# A nanobody interface on desulfoferrodoxin

The surface covered by the binder was a patch of loops and adjoining strands on desulfoferrodoxin from Eubacteriales. The binder was a 115-residue nanobody, numbered sequentially along its chain rather than by an antibody convention. All structures and binding outcomes were computed, and none was measured.

Target sequence: MLFYRCSRCGNFITFLTEKTAVTPVCCGETMTELTANTTDAAQEKHVPVLERSGNTVTVRVGSAAHPMLDAHYIRFIILETNKGYQKRDLKPNEAPCAVFALAEGEEPTAAYEYCNLHGLWRAEL

Starting nanobody: EVQLVESGGGLVQAGESLRLSCAASGSTFPFWWMGWYRQPPGKQREGVAAIMDDGSAWYAESVKGRFAISKANAKNTVYLQMNSLRPEDTAVYYCKVVTMRGSYWGQGTQVTVSS

Here is the predicted structure of the unmutated complex.
């Protein structure tokens, strides 16, 4: 999946279909692609940990629990599959994890998480 | 299997204090995340306080400055100190624990604050 942000207003996008050669403009500037796993922050708190049990995938952020504070928390978790993706929004009153149910023929491939301070992080199965 | 037992609930007067305990048994895994939730009469369950494995804590705005969450890792126990209780704090209080094996809920303990 591809993720883009506006450096000025903070608009956060992904593409529902394949991206074209044209990168979107927001606030008069070309939007910036977020590259996963590139910020200088603790990997044990940010790299998602995936565990599958039958038709259920649990994604935790990370091997050590990430803070879930009003000013510093995980905004969402995405499970990427061969059929698309599923997204779970999170709030500070929640544990930094999400549980996903798999449909018939749906195979998990990766997970993303977004920290409001430390950016985008990804792990593959 | 993890079993959680909440204790410390009861009937108190407004302005008094209670300390809730949530003790876990049957687990060898460290607690990764621990929290307290409450369900007021006729309302949905809501988050009250949480503590992460690094000791950082979150509080709902309605309880900040009055409630304090803490943990005793060696005892697999989380605590909620509830000071300056108000009638609106009346609820069933639930402990939730997340480990690498899953999420677990306690059965709940009643807290009733009379005016």
């Amino acid at each position: 999946m591809l993720f883009y942000r506006c450096s000025r207003c903070g608009n956060f996008i992904t593409f529902l279909t394949e991206k074209t050669a044209v990168t979107p403009v927001c606030c008069g500037e070309t939007m910036t692609e977020l590259t996963a796993n590139t910020t200088d922050a603790a990997q044990e708190k940010h790299v998602p940990v995936l565990e599958r049990s039958g038709n259920t995938v649990t994604v935790r952020v990370g091997s050590a629990a990430h803070p879930m504070l009003d000013a510093h928390y995980i905004r969402f978790i995405i499970l990427e599959t061969n059929k698309g993706y599923q997204k779970r929004d999170l709030k500070p009153n929640e544990a930094p994890c999400a549980v996903f149910a798999l449909a018939e023929g749906e195979e998990p491939t990766a997970a993303y998480e977004y920290c409001n301070l430390h950016g985008l992080w990804r792990a593959e199965l | 299997e993890v079993q959680l037992v909440e204790s410390g609930g009861g009937l108190v007067q407004a302005g008094e204090s209670l300390r809730l305990s949530c003790a876990a048994s049957g687990s060898t895994f460290p607690f990764w995340w621990m929290g307290w939730y409450r369900q007021p009469p006729g309302k949905q369950r809501e988050g009250v306080a949480a503590i992460m494995d690094d000791g950082s804590a979150w509080y709902a705005e309605s309880v900040k400055g009055r409630f304090a969450i803490s943990k005793a890792n060696a005892k697999n126990t989380v605590y909620l100190q509830m000071n300056s209780l108000r009638p609106e704090d009346t609820a069933v209080y639930y402990c939730k624990v997340v480990t690498m094996r899953g999420s677990y809920w306690g059965q709940g303990t009643q807290v009733t604050v009379s005016s």

In the starting model, the binder's CDR1 residues W32 and W33 lay against the target's 60–65 and 94–97 segments. CDR2 reached target K45, residues 67–70 and residues 92–93, while CDR3 met target R60. All mutations were in the binder, and each variant was made from, and compared with, the best design so far.

## 1. F31N, W32Y, M100A

The F31N, W32Y, M100A variant was predicted to leave the binder far less able to bind, and was discarded. It could not be placed reliably on the target. In CDR1, F31 had lacked a stable contact, but W32 had nestled among target R60, V61, A64, A65, P96 and C97 and hydrogen-bonded to the G62 and S63 backbone. M100 in CDR3 had engaged target R60. Losing the large indole was a plausible cause, though it was not isolated.

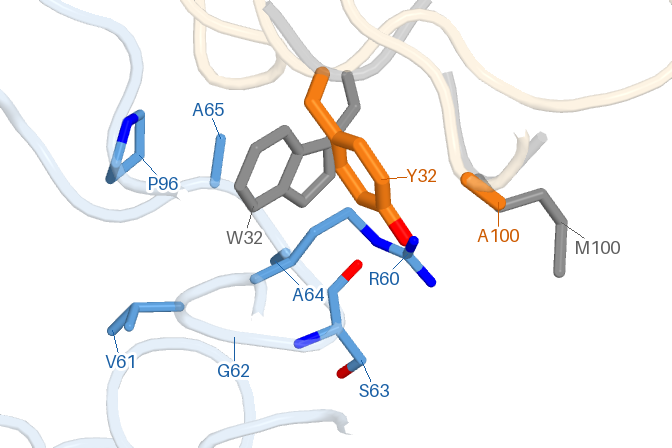
W32Y and M100A overlaid on the earlier pose near target R60–A65 and P96, with old side chains gray, new ones orange and target residues blue. These views use one predicted model apiece and draw its polar contacts as dashes; only those that persist from model to model count as bonds in the text.

## 2. D54Y, S56R, T99D

With D54Y, S56R and T99D included, the binder was predicted to greatly underperform the starting design, which was retained. No dependable pose emerged. In CDR2, D54 had formed a salt bridge with target K45, and S56 had grazed target P67; T99 in CDR3 had grazed target R60. Removing an acid and adding an arginine may have made CDR2 a poorer partner for the lysine.

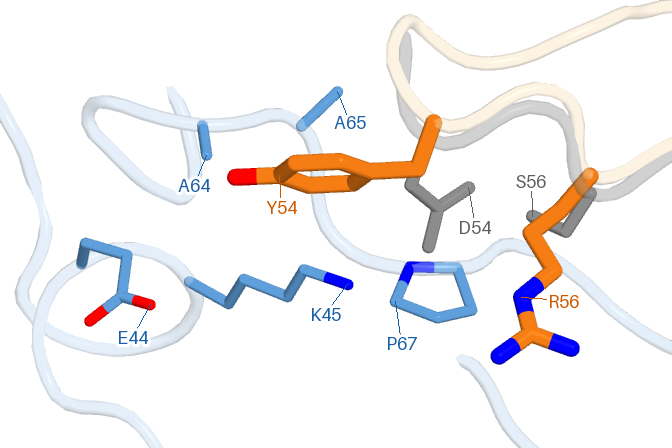
D54Y and S56R overlaid on the earlier pose near target E44, K45 and P67.

## 3. M100A

The M100A mutant was expected to bind about as avidly as the starting design, and was not adopted. M100 had rested against target R60 and bonded to it through its own backbone, whereas alanine only brushed target E51 and R60. The methionine therefore seemed dispensable, and an unlikely sole cause of the loss in variant 1.

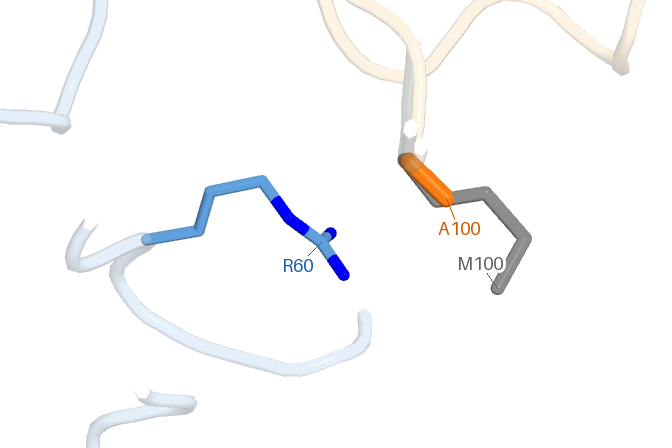
M100A beside target R60.

## 4. W32G, V98L, M100D

The W32G, V98L, M100D variant was predicted to be much less able to bind, and was dropped. Its position on the target was uncertain. Glycine removed the side chain that had bridged two target segments, while CDR3 received a larger residue at 98, previously just touching target A95, and an acid at 100. The missing tryptophan was again a likely contributor.

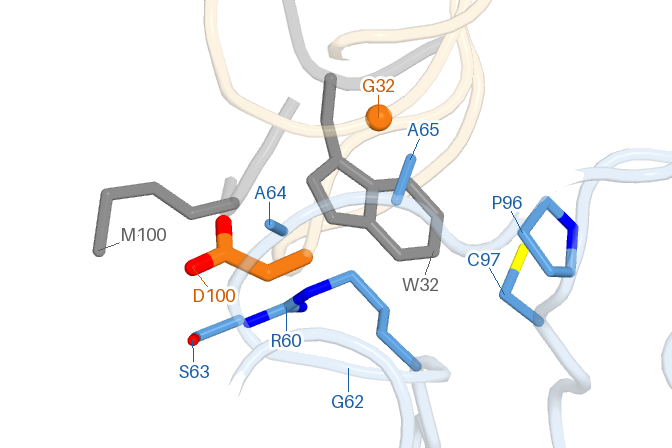
W32G and M100D overlaid on the earlier pose near target R60, A65 and P96.

## 5. D54E, W58H, T99S

With D54E, W58H and T99S, the binder was predicted to outbind the starting design, and this became the best design so far. In CDR2, W58 had contacted target L69, P92 and N93 and hydrogen-bonded to D70; histidine kept only L69. E54 lost the salt bridge to target K45, and S99 still grazed target R60.

Elsewhere, the binder's framework residue Y37 shifted its hydrogen bond from the target backbone at N93 to A95 and settled against E94. Binder V98 gained contact with target R60, and binder M52 left target P67 and M68. A smaller residue at 58 may have let the binder reseat, but no mutation could be credited alone.

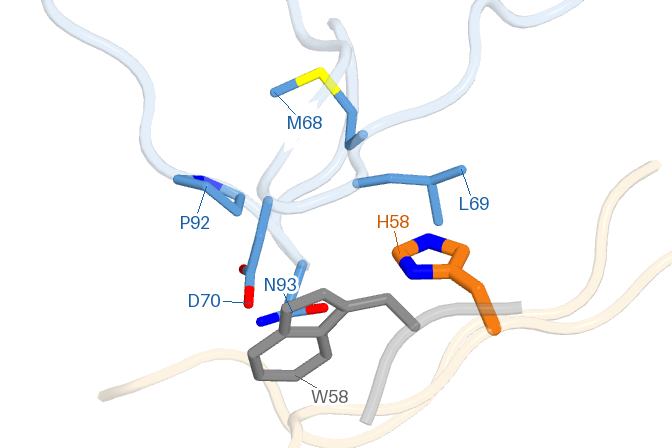
W58H near target L69, D70, P92 and N93.

## 6. Y59Q, V98E, S103L

The Y59Q, V98E, S103L mutant was expected to bind far less avidly than the best design so far, and was set aside. The model found no reliable placement. Y59 in CDR2 and S103 in CDR3 had only skimmed target N93 and V99, respectively, but binder V98 had sat against target R60 and C97. Burying a carboxylate there may have cost more than the nearby arginine could repay.

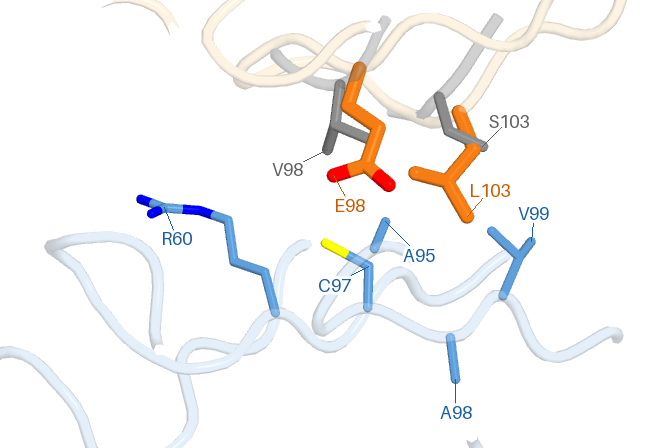
V98E and S103L near target R60, C97 and V99.

## 7. E54V

The E54V variant was predicted to be far less able to bind, and was not kept. No trustworthy pose remained, although E54 had held no persistent contact, so the contacts did not explain the result. An acid here might favor the CDR2 conformation or attract target K45 from a distance.

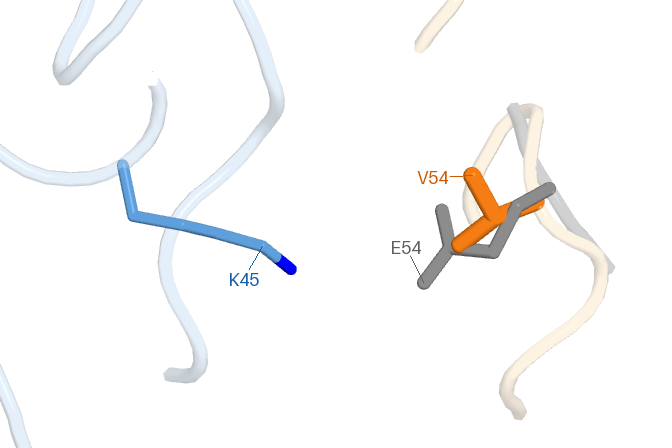
E54V overlaid on the earlier pose near target K45.

## 8. M100A

With M100A added to variant 5, the binder was predicted to outbind the best design so far, and replaced it. In this background M100 only brushed target E51 and R60; alanine did the same and also grazed T58. That small change did not account for the gain. Since the mutation had been neutral in variant 3, its value apparently depended on the rest of the interface.

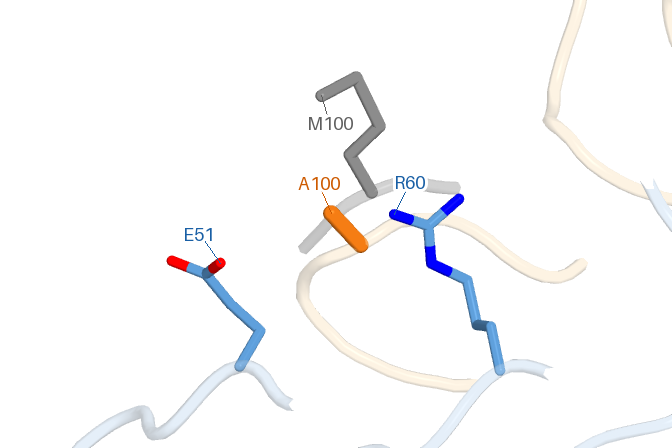
M100A beside target E51 and R60.

## 9. E54D, H58N, Y59V

The E54D, H58N, Y59V mutant was expected to bind more avidly, and became the best design so far. The three CDR2 positions kept their target partners: 54 lay lightly against K45, 58 rested on L69, and 59 skimmed N93. Each side chain became smaller and 54 stayed acidic, but the contacts revealed neither the cause of the gain nor the mutation responsible.

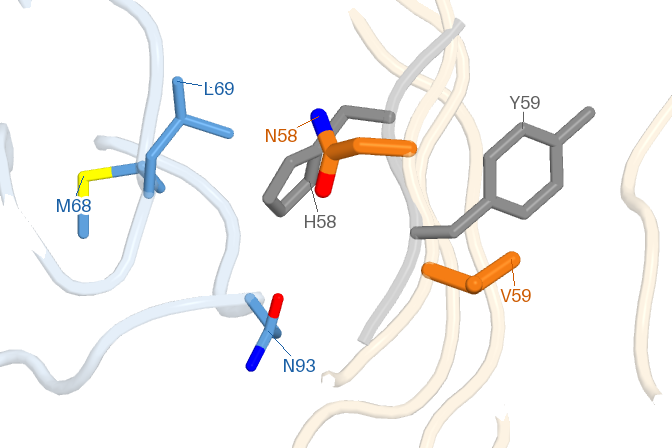
H58N and Y59V near target M68, L69 and N93.

## 10. M52F

The M52F variant was predicted to leave the binder much less able to bind, and was discarded. In CDR2, phenylalanine kept methionine's contact with target A65 and added P96, and binder N58 gained a hydrogen bond to target N93. However, binder W32 lost its bond to the target G62 backbone. The rigid ring may have crowded W32, which shared A65 and P96 with it.

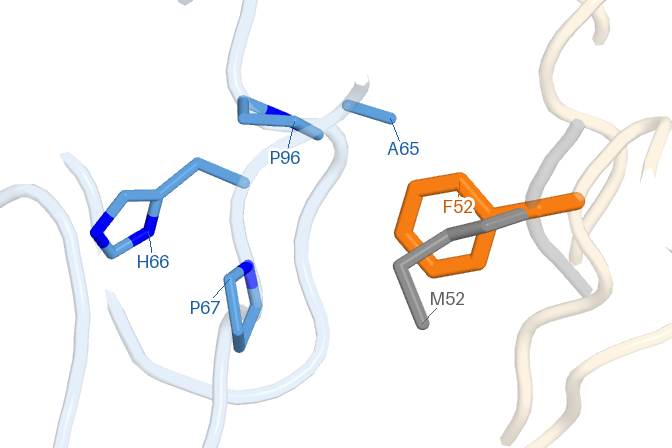
M52F near target A65, H66, P67 and P96.

## 11. D53F, V98M, A100E

With D53F, V98M and A100E, the binder was predicted to fall far short of the best design so far, which stayed in place. The pose became unreliable. D53 in CDR2 had lightly touched target S63–A65, and binder V98 had fitted against target R60 and C97. All three side chains grew, suggesting crowding, and the new glutamate may also have been repelled by target E51.

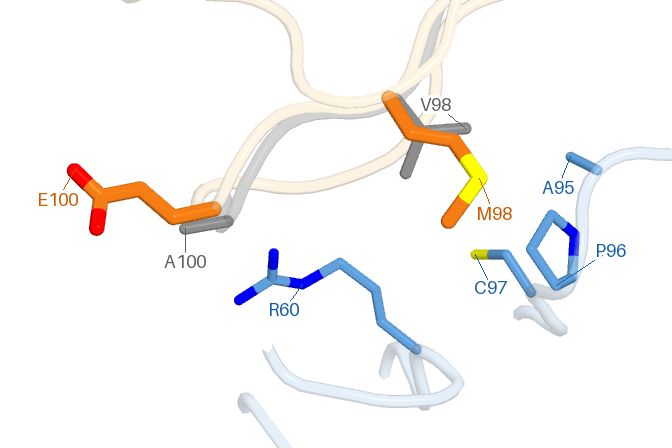
V98M and A100E overlaid on the earlier pose near target R60, A95, P96 and C97.

## 12. W32Y, N58W, V98A

The W32Y, N58W, V98A mutant was expected to bind much less avidly, and was dropped. It had no well-defined placement. Tyrosine probably could not reproduce the indole's fit along target R60–A65, alanine offered less surface to target R60 and C97, and tryptophan restored bulk beside target L69. These effects could not be separated.

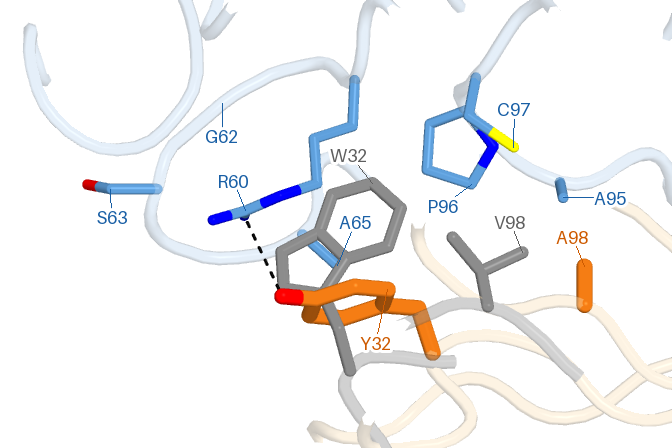
W32Y and V98A near target R60, G62, S63, P96 and C97.

## 13. D53N, R101Y, G102A

The D53N, R101Y, G102A variant was predicted to be about equally able to bind, and was not adopted. Unlike the aspartate, N53 hydrogen-bonded to the target backbone at S63 and A65. In CDR3, where R101 and G102 had grazed target T58, Y101 made a backbone hydrogen bond to T58 and lay against target E51, while A102 remained peripheral.

Binder W32 exchanged target A64 for C97, and binder E61 was no longer close to the like-charged target D70. The new bonds brought no net gain, perhaps because they replaced bonds to water.

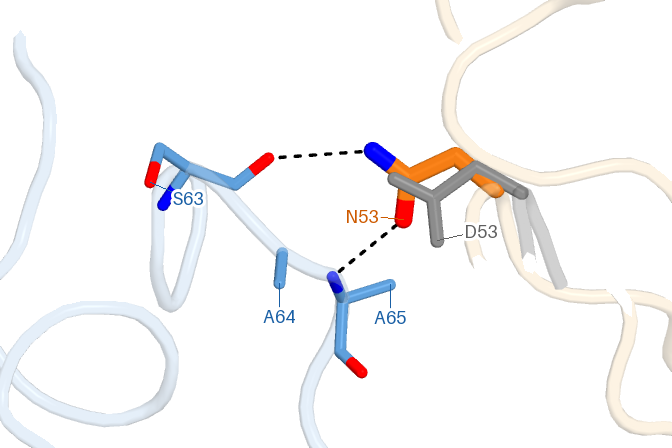
D53N beside target S63, A64 and A65.

## 14. W33F, A100Y, G102L

With W33F, A100Y and G102L, the binder was predicted to greatly underperform the best design so far, and the mutations were discarded. No convincing pose was obtained. W33 had covered target E94, A95 and P96, which phenylalanine's smaller ring might do less well. Added CDR3 bulk beside target E51, T58 and R60 could also have contributed.

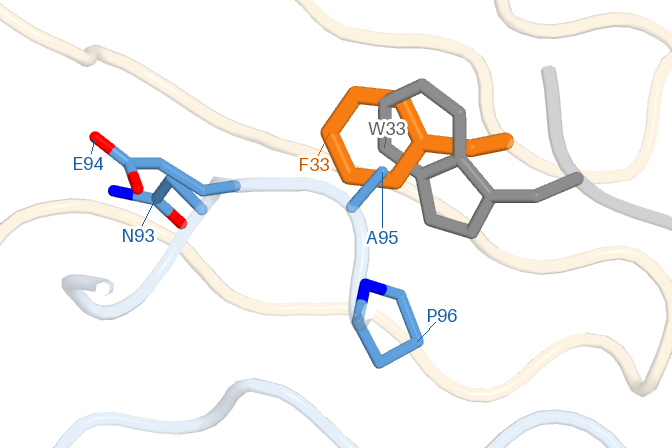
W33F beside target N93–P96.

## 15. D53V, S99I, A100W

The D53V, S99I, A100W mutant was expected to bind far less avidly, and was not kept. V53 lost the light contact with target S63–A65, I99 grazed target R60 as serine had, and W100 pressed against target E51. These modest changes did not fully explain the loss, though hydrophobic groups may have suited these polar surroundings poorly.

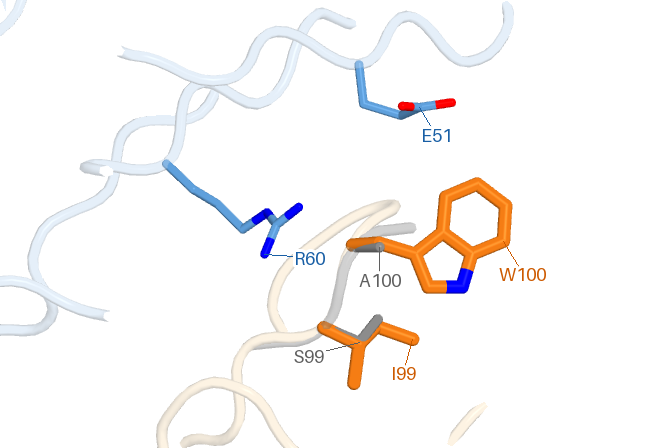
A100W and S99I near target E51 and R60.

## 16. D53H, K96R, S99N

The D53H, K96R, S99N variant was predicted to be less able to bind, and was set aside. H53 no longer held contact with target S63–A65. At the base of CDR3, R96 lay against target A95 as lysine had, and N99 still skimmed target R60. Binder N58 gained a hydrogen bond to target N93. The change at 53 was a possible cause, but was not isolated.

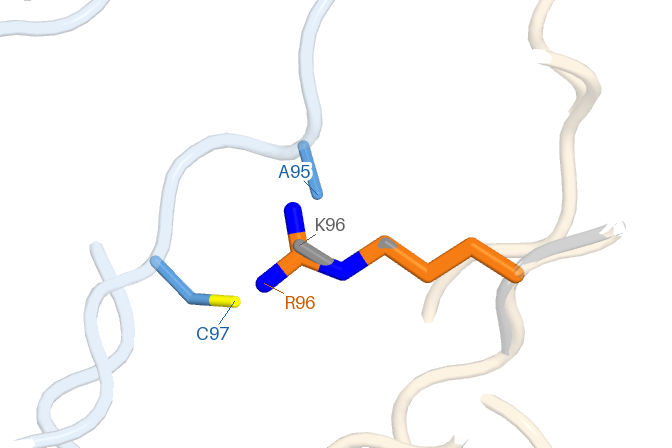
K96R near target A95 and C97.

## 17. W33L

With W33L, the binder was predicted to fall well below the best design so far, which was retained. This single CDR1 mutation left no reliable pose. Leucine preserved hydrophobicity but not the broad, flat indole, which suggested that target E94–P96 called for tryptophan's size and shape.

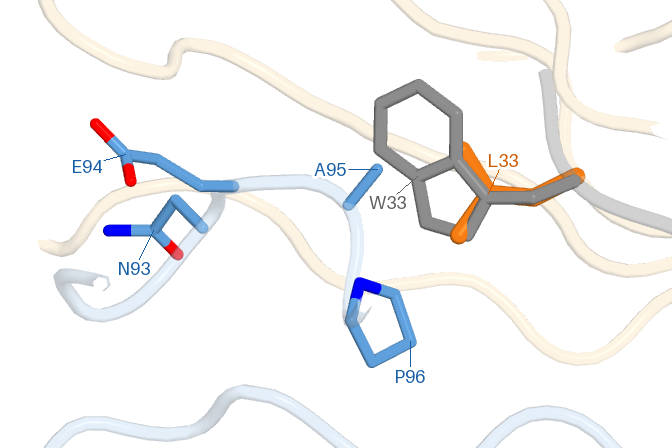
W33L overlaid on the earlier pose beside target N93–P96.

## 18. W32P

The W32P mutant was expected to bind far less avidly, and was discarded. It could not be positioned with confidence. Proline lacks both the indole and a backbone NH, so it probably gave up the hydrogen bonds to target G62 and S63 along with much of the surrounding packing. It may also have distorted CDR1.

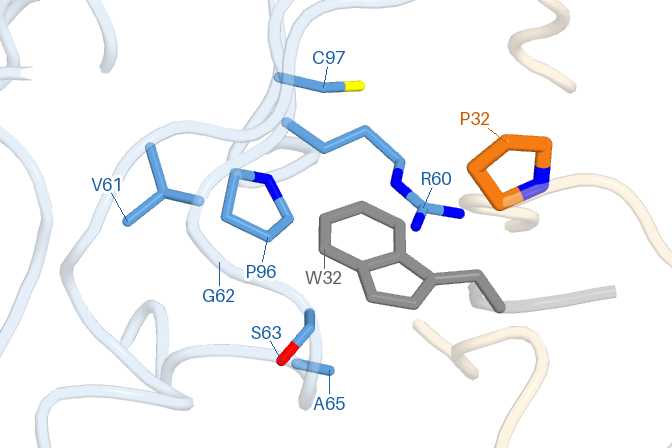
W32P near target R60–S63, A65, P96 and C97.

## 19. W32Y, V98A, S103D

The W32Y, V98A, S103D variant was predicted to be much less able to bind, and was dropped. Its placement was uncertain. As in variant 12, two side chains contacting target R60 shrank together, this time with an acid added beside target V99. The shared pair was the likelier cause, since the loss recurred without N58W.

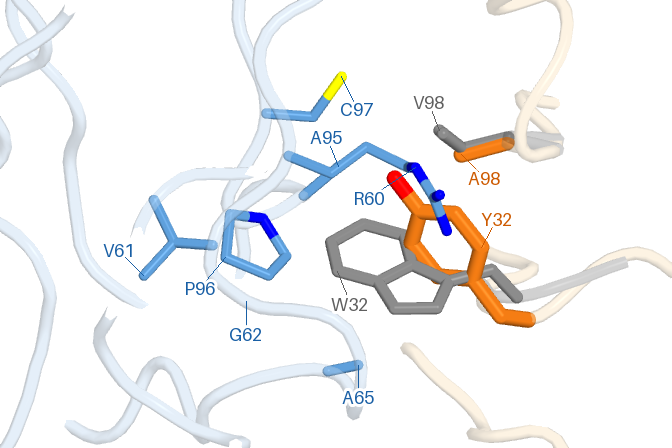
W32Y and V98A overlaid on the earlier pose near target R60, G62, P96 and C97.

## The final design and what the target favored

Variant 9 was the best design overall, with a confidently modelled interface and far better predicted binding than the start. It carried W58N, Y59V, T99S and M100A, with position 54 restored to aspartate.

Final nanobody: EVQLVESGGGLVQAGESLRLSCAASGSTFPFWWMGWYRQPPGKQREGVAAIMDDGSANVAESVKGRFAISKANAKNTVYLQMNSLRPEDTAVYYCKVVSARGSYWGQGTQVTVSS

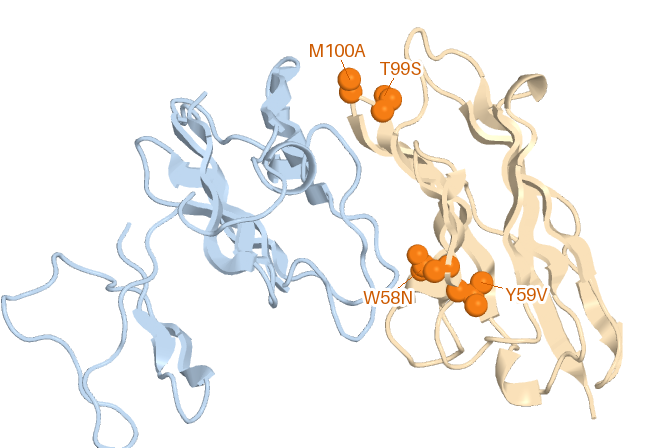
The whole final complex, with the target pale blue, the binder pale orange and side chains that differ from the start shown as orange spheres.

The predictions favored two tryptophans at the center of the interface. Binder W32 bridged target R60–A65 and P96 while bonding to exposed backbone, and W33 covered target E94–P96. Around them, Y37 bonded to the target A95 backbone, K96 lay against A95, and flexible M52 met A65. Compact, hydrophobic V98 fitted against target R60 and C97; every variant that replaced it fared far worse, though always alongside other mutations.

At the rim, the predictions favored an acid at binder position 54 and smaller side chains at 58, 59, 99 and 100, with only alanine at 100 shown to help on its own. They argued against replacing either central tryptophan, placing phenylalanine at 52 or valine at 54 and, less directly, adding hydrophobic bulk at 53, 99 or 100. Extra contacts at the rim did not by themselves improve predicted binding.